# Editing a nanobody against a gluconate 2-dehydrogenase subunit 3 family protein

The target is a gluconate 2-dehydrogenase subunit 3 family protein from Pseudomonadota: MSNEPLTALECSVLDRLADTLIPPARDAICASQAGVSGPLLVQAETYAPDLPGRLRAVVSEATGIEPAAALTALKLRDSAAYDAFCETIAAIYFLSPQVRATIGFAGREPKPARVEVSDLEDLLMPVLEAGFAPRAV

The starting nanobody, numbered sequentially along its chain: QVQLVESGGGLVQAGGSLRLSCVVSGSVSNITFMGWYRQAPGKQRELVAAIINFGGTYYVDSVKGRFTISKDNAKKTVYLQMNSLKPEDTADYFCNLRSISLGLEAVWGQGTQVTVSS

Predicted starting complex, target first:
């Protein structure tokens, strides 16, 4: 149900949060320029169909709040959710061909090498926890 | 502050196997990329294998089916299992990570030499 596409406002909030985590650098684009709320999110949904709803949960609590303050509050309130959000944003970011070229991929996009469910487990596991909320459901 | 230490390199005959280890020490969180690169004499450093949490695993074509990257989160260690080694795999192998807590800037180890004799 809550897996409908993000609204333009939700994408704007998501992009501001993501750009706080992955700001522009000398030879690296920021998260929003890579398309984390746009084409890369659509691509990521093929691996995690409930991804829009999970992102919306963070976005809704951050709406109207300065992005760095919202991320700090999330980390203090729920460090596991913060870690999962960070990993999710970075995973989407690394789907970008431009980002991949920067880190030296040989001109090909990474492919999931495993069955879909197991690959999603790997994508969403925080450093401190074995389980991710969607698997528990 | 974050350090990567590789081990497990050495001399091996063609067809043999080696397992490289990369131990992460220091304070780092939200690791989102862990990779193995190699650099042969006179060549540019190339990405060999990587774990990208969302996109799964990546292997350069020349090692597919022979090399396997894996991690052990409890030990903060990344492995590269290298089977069916060929002389052209001879290189200095470097482990690399990127994390949100470090702004996705690369952290490199000092490398471990792999030499495959024919």
């Amino acid at each position: 149900m809550s897996n409908e596409p993000l609204t333009a406002l939700e994408c704007s909030v998501l992009d501001r949060l993501a750009d706080t985590l992955i700001p522009p650098a000398r030879d690296a684009i920021c998260a929003s320029q890579a398309g984390v709320s746009g084409p890369l999110l659509v691509q990521a949904e093929t691996y995690a169909p409930d991804l829009p709803g999970r992102l919306r949960a963070v976005v809704s609590e951050a709406t109207g709040i300065e992005p760095a303050a919202a991320l700090t509050a999330l980390k203090l309130r729920d460090s596991a959710a913060y870690d999962a959000f960070c990993e999710t944003i970075a995973a989407i970011y690394f789907l970008s061909p431009q980002v991949r070229a920067t880190i030296g991929f040989a001109g090909r996009e990474p492919k999931p090498a495993r069955v879909e469910v197991s690959d999603l487990e790997d994508l969403l596991m925080p450093v401190l926890e074995a389980g991710f909320a969607p698997r528990a459901v | 502050q974050v350090q990567l230490v590789e081990s497990g390199g050495g001399l091996v005959q063609a067809g043999g196997s080696l397992r490289l280890s990369c131990v992460v020490s220091g304070s780092v969180s939200n690791i989102t990329f862990m990779g193995w690169y190699r650099q042969a004499p006179g060549k540019q450093r190339e990405l060999v294998a990587a774990i990208i949490n969302f996109g799964g695993t990546y292997y350069v074509d020349s090692v597919k089916g022979r090399f396997t990257i894996s991690k052990d989160n409890a030990k903060k260690t990344v492995y590269l299992q290298m089977n069916s080694l060929k002389p052209e795999d001879t290189a200095d192998y470097f482990c690399n990570l990127r994390s949100i807590s470090l702004g996705l800037e690369a952290v490199w180890g000092q490398g471990t030499q792999v030499t495959v004799s024919s």

All structures and binding outcomes here are computed predictions, untested by experiment.

## Ile31 to Phe, Phe33 to Leu

What verdict would you give this pair of edits?

Prediction: Neutral; modelled binding is about flat. The binder's Phe31 only grazes target Glu87, while Leu33 keeps target Phe105 and trades Ile103 for Phe94. Gains and losses elsewhere may cancel. The starting nanobody remains the working design.

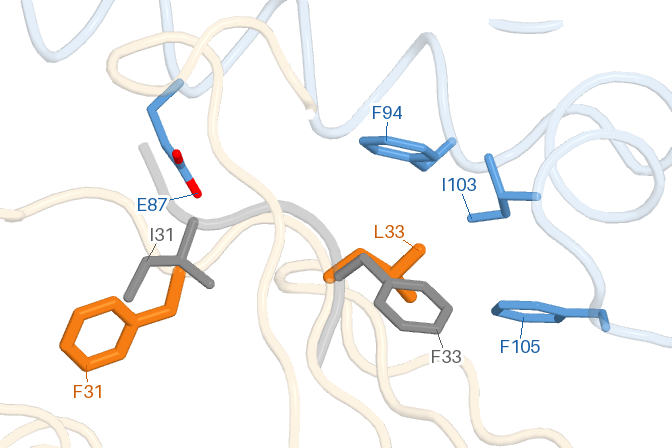
Ile31 to Phe and Phe33 to Leu, with old side chains gray, new ones orange, and target Glu87, Phe94, Ile103 and Phe105 blue. Each close-up shows one of several predicted models, with close polar atoms joined by dashes; the text counts only contacts that most of the models share.

## Thr32 to Lys

How would you characterise the effect of Thr32 to Lys?

Prediction: Unfavourable; expected binding suffers badly. Thr32 rests against target Ala90, where a long, charged lysine may fit poorly, but the mutant yields no reliable structure to check.

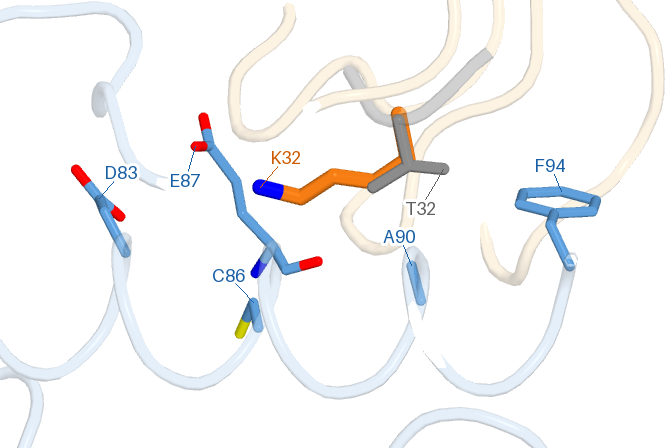
Thr32 to Lys, overlaid on the earlier pose near target Glu87, Ala90 and Phe94.

## Gly55 to Asn

What does Gly55 to Asn do to affinity?

Prediction: Computed affinity increases greatly. Neither residue at this CDR2 position holds a steady contact, so direct contacts do not explain the gain. The binder shifts, loosening its Arg98 from target Ile103. This mutant becomes the working design.

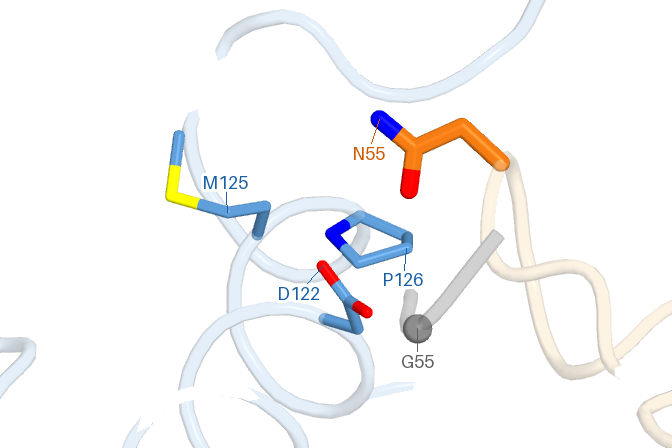
Gly55 to Asn, with target Asp122, Met125 and Pro126.

## Phe33 to Leu, Arg98 to Leu, Gly103 to Arg

Do these edits leave binding unchanged?

Prediction: No, modelled binding drops sharply. Beforehand, the binder's Phe33 lies against target Ile103 and Phe105, while its Arg98 and Gly103 make only glancing contacts. The mutant cannot be placed reliably, and no single edit can be blamed.

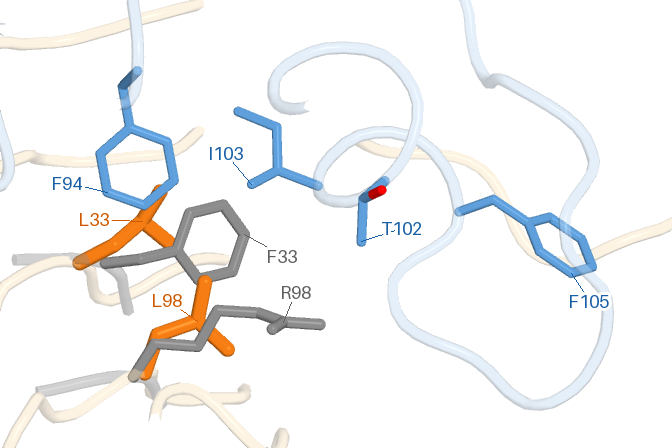
Phe33 to Leu and Arg98 to Leu, with target Phe94, Ile103 and Phe105.

## Phe54 to Trp

What is your verdict on Phe54 to Trp?

Prediction: Neutral; expected binding hardly moves. Phe54 leans on target Pro126, whereas Trp finds no lasting partner, suggesting that this contact contributes little. The working design keeps Phe.

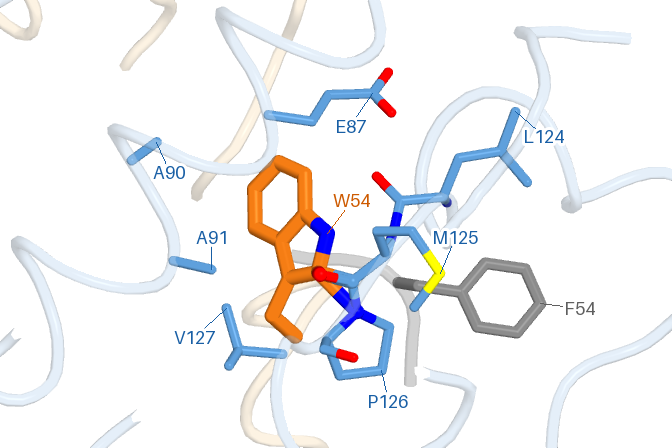
Phe54 to Trp, with target Glu87, Ala91 and Pro126.

## Phe33 to Leu, Asn53 to Trp, Gly56 to Thr

How would you describe their combined effect?

Prediction: Unfavourable; computed binding suffers greatly. Trp53 still meets target Ala91 and Leu123 but loses Asn53's hydrogen bond to the Leu123 backbone. Leu33 gives up target Ile103, and Thr56 loses a faint touch on target Asp122. Any of these could contribute.

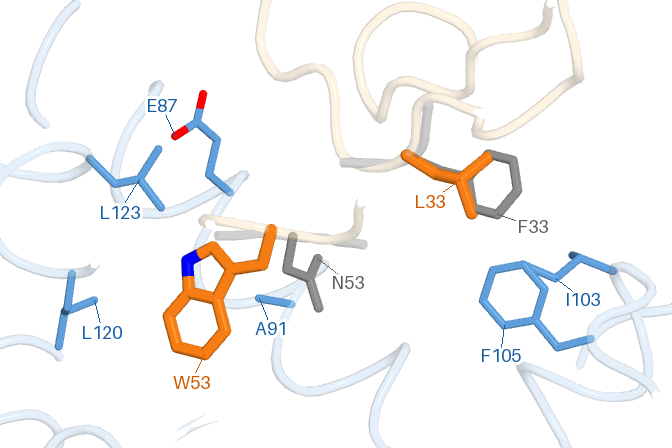
Asn53 to Trp and Phe33 to Leu, with target Ala91, Ile103, Phe105 and Leu123.

## Thr32 to Ile

How does Thr32 to Ile affect affinity?

Prediction: Modelled affinity decreases steeply. Ile keeps target Ala90 and adds Phe94, but the binder shifts. Its Ile52 leaves target Phe105, and its Tyr58 loses a hydrogen bond to the backbone of target Ala106. In this setting, those losses may outweigh the added hydrophobic contact.

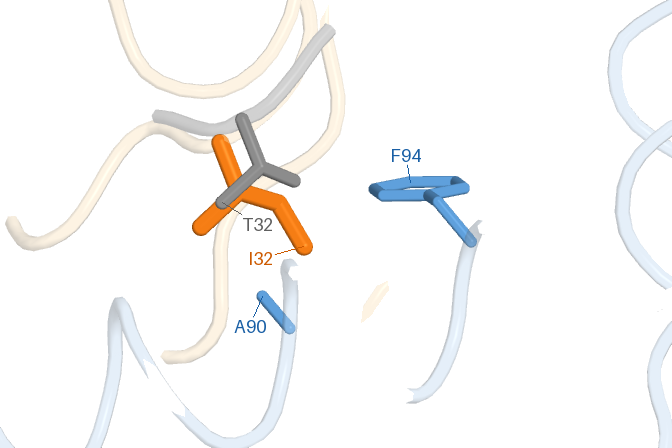
Thr32 to Ile, with target Ala90 and Phe94.

## Arg98 to Lys

Does Arg98 to Lys leave binding unchanged?

Prediction: No, expected binding falls a long way. Arg98 only brushes target Ile103, and Lys, also positive, brushes Ile103 and Phe94. The pose shifts, but these light contacts do not explain so large a loss.

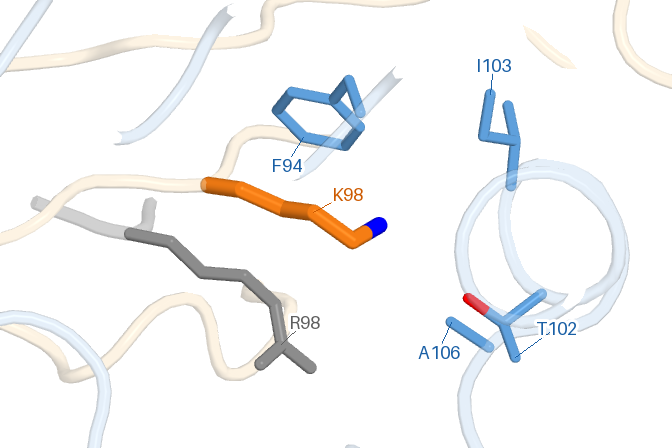
Arg98 to Lys, with target Phe94 and Ile103.

## Phe54 to Tyr, Asn55 to Gln, Leu104 to Trp

What verdict would you give these edits?

Prediction: Unfavourable; computed binding goes far down. Tyr54 trades target Pro126 for Glu87 and Val127, Gln55 hydrogen-bonds to the backbone of target Ala91, and Trp104 adds target Phe94. The binder's Ile52 leaves target Leu123, but the contacts offer no clear cause.

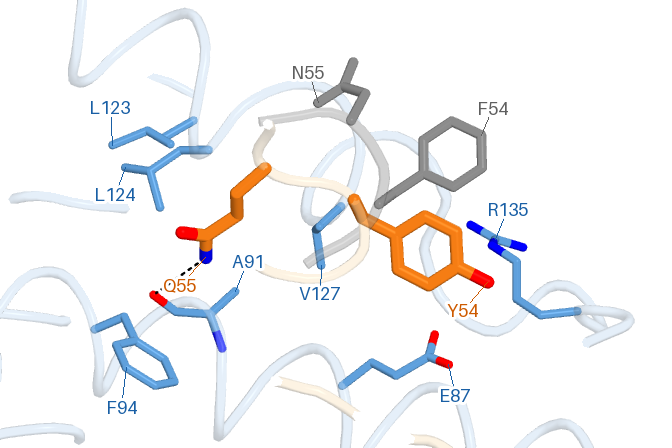
Phe54 to Tyr and Asn55 to Gln, with target Glu87, Ala91 and Val127.

## Asn30 to Ser, Asn53 to Leu, Glu105 to Ala

How would you characterise this mutant?

Prediction: Unfavourable; modelled binding suffers. The shorter Ser30 loses a hydrogen bond to target Asp83. Leu53 swaps its bond to the target's Leu123 backbone for nonpolar contact with Leu124 and Val127, and Ala105 no longer grazes target Arg26. The lost hydrogen bonds are plausible causes, though neither is tested alone.

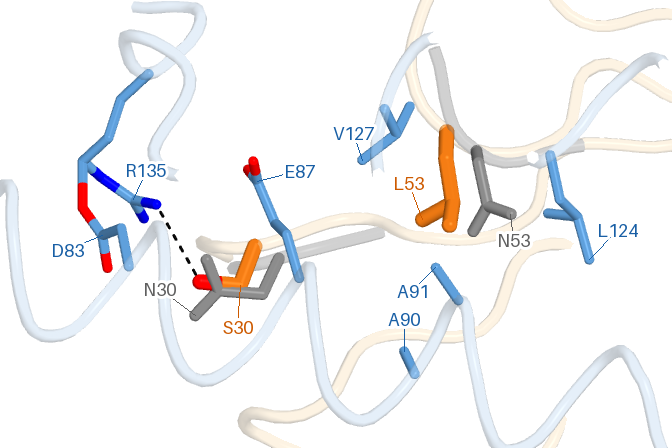
Asn53 to Leu and Asn30 to Ser, with target Asp83, Ala91, Leu124 and Val127.

## Asn53 to Pro, Phe54 to Asp

What do these neighbouring edits do to affinity?

Prediction: Expected affinity increases. Pro53 gives up the bond to target Leu123 and nestles against Glu87, Phe94, Leu124 and Val127. Asp54 hydrogen-bonds through its backbone to target Glu87, although both side chains are negative. Proline may stiffen CDR2 in a shape that offsets this repulsion. Both edits join the working design.

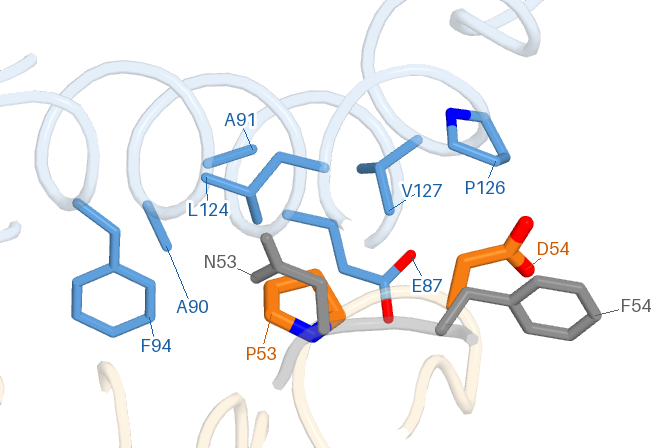
Asn53 to Pro and Phe54 to Asp, with target Glu87, Phe94, Leu124 and Val127.

## Phe33 to Ile, Ile100 to Phe, Leu104 to Ala

Is binding the same after these edits?

Prediction: No, computed binding plunges, leaving no dependable pose. In the working design, Phe33 meets target Phe94, Ile103 and Phe105; Ile100 meets target Leu21 and Cys86; and Leu104 meets target Ile22, Tyr93 and Phe94. All three replacements are nonpolar, so shape probably matters in at least one of these spots.

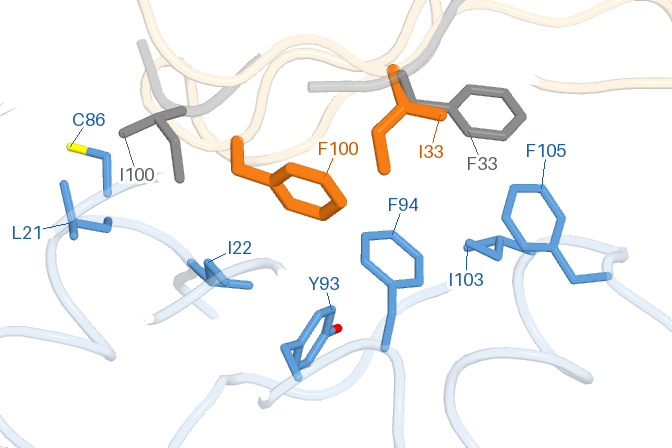
Ile100 to Phe and Phe33 to Ile, with target Leu21, Cys86, Phe94 and Phe105.

## Pro53 to His, Glu105 to Leu

How would you judge this pair?

Prediction: Unfavourable; modelled binding falls heavily. His53 gains a hydrogen bond to target Glu87 but loses Phe94 and Leu124. Leu105 keeps target Ala25 and removes a like-charge pairing with Asp27. Losing proline's fit seems the likelier cause, although the edits are not separated.

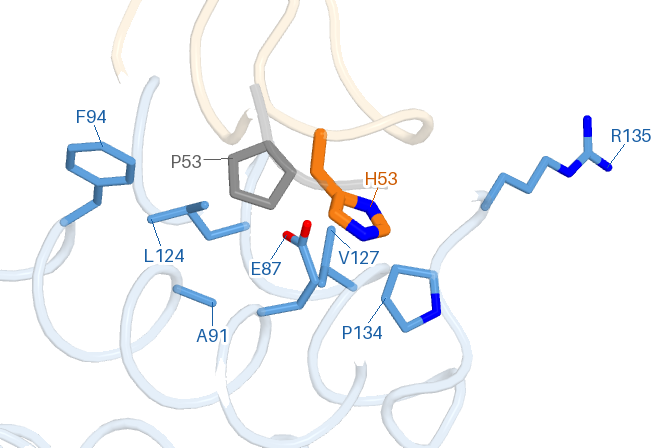
Pro53 to His, with target Glu87, Phe94, Leu124 and Val127.

## Asn55 to Gly

How would you describe the effect of Asn55 to Gly?

Prediction: Neutral; expected binding is essentially unaltered. Again, neither residue has a stable target partner. Asparagine's earlier advantage may depend on its CDR2 neighbours, which have since changed. The working design retains Asn55.

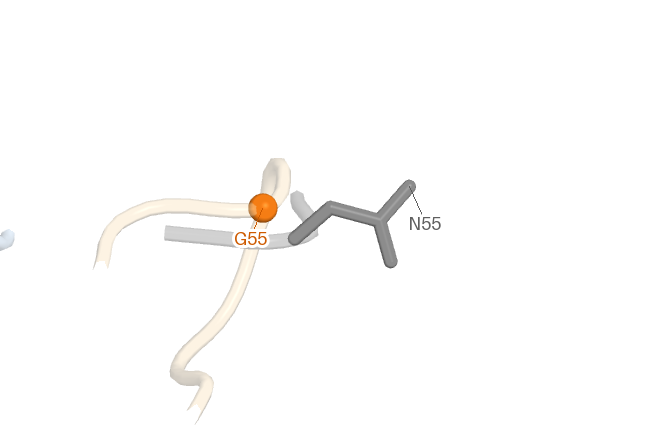
Asn55 to Gly, with no target residue near enough to draw.

## Thr32 to Ile, Asp54 to Trp, Leu104 to Val

How does affinity respond to these edits?

Prediction: Computed affinity increases. Trp54 removes the charge conflict with target Glu87 while keeping the backbone hydrogen bond to it. It also lies against target Glu87, Thr88, Ala91 and Pro112 and bonds backbone to backbone with Ala113. Ile32 adds target Phe94, the smaller Val104 keeps only target Ile22, and the binder's Arg98 gains a salt bridge to target Asp27.

Ile32 and Trp54 each fail to help alone in an earlier design, so their value here may depend on Pro53 or the shifted pose. All three edits enter the working design and share the credit.

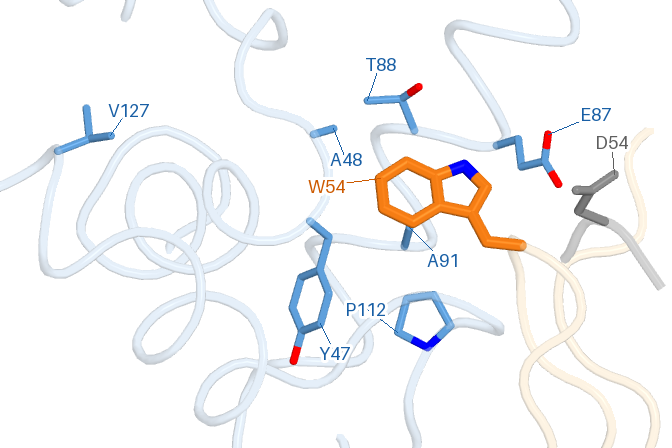
Asp54 to Trp, with target Glu87, Thr88, Ala91 and Pro112.

## Asn55 to Arg, Gly103 to Tyr, Val104 to Pro

Does this combination leave binding unchanged?

Prediction: No, modelled binding drops severely, and no trustworthy pose emerges. Beforehand, the binder's Asn55 and Gly103 skim target Ala113 and Pro23 respectively, while Val104 rests on target Ile22. Added bulk or a proline-constrained CDR3 could be responsible.

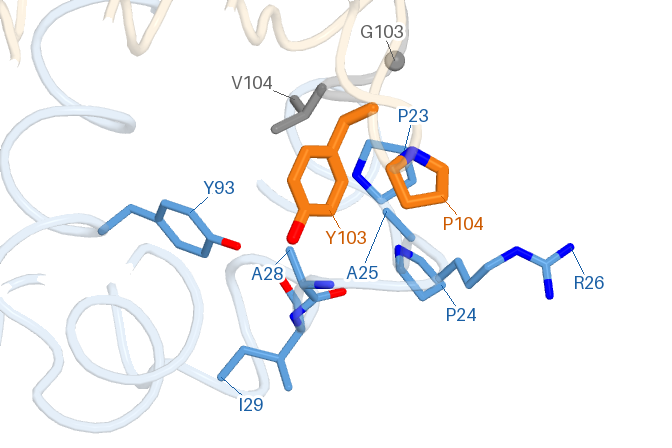
Gly103 to Tyr and Val104 to Pro, overlaid on the earlier pose near target Pro23, Arg26 and Tyr93.

## What this target wants from a binder

The best design carries Thr32 to Ile, Asn53 to Pro, Phe54 to Trp, Gly55 to Asn and Leu104 to Val. Its interface is confidently modelled, and it is predicted to bind far better than the start: QVQLVESGGGLVQAGGSLRLSCVVSGSVSNIIFMGWYRQAPGKQRELVAAIIPWNGTYYVDSVKGRFTISKDNAKKTVYLQMNSLKPEDTADYFCNLRSISLGVEAVWGQGTQVTVSS

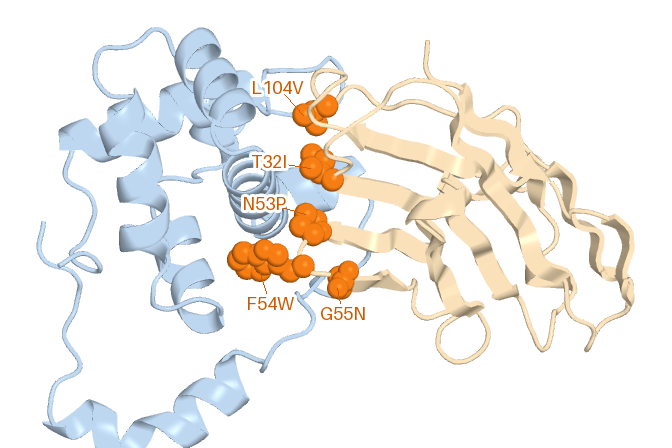
The final complex, with the target pale blue, the binder pale orange and side chains that differ from the start as orange spheres.

The predictions favour a closely fitted nonpolar centre. The binder's Ile32, rigid Pro53 and aromatic Trp54 together cover the target's helical surface from Glu87 to Phe94, while its aromatic Phe33 spans target Phe94, Ile103 and Phe105. In CDR3, branched Ile100 and Val104 cover target Leu21, Ile22 and Cys86, and framework Leu47 meets target Gly104 and Phe105.

Around that centre they favour polar anchors: binder Asn30 bonding to target Asp83, binder Tyr37 and Tyr58 to the target backbone at Ile103 and Ala106, and binder Arg98 pairing with target Asp27.

They disfavour lysine at binder positions 32 and 98, and Ile32 without its accompanying edits. No mutant replacing the binder's Phe33 or Gly103 improves, though those edits always come with others. Extra contacts alone do not ensure better predicted binding, and a side chain's worth appears to depend on its neighbours.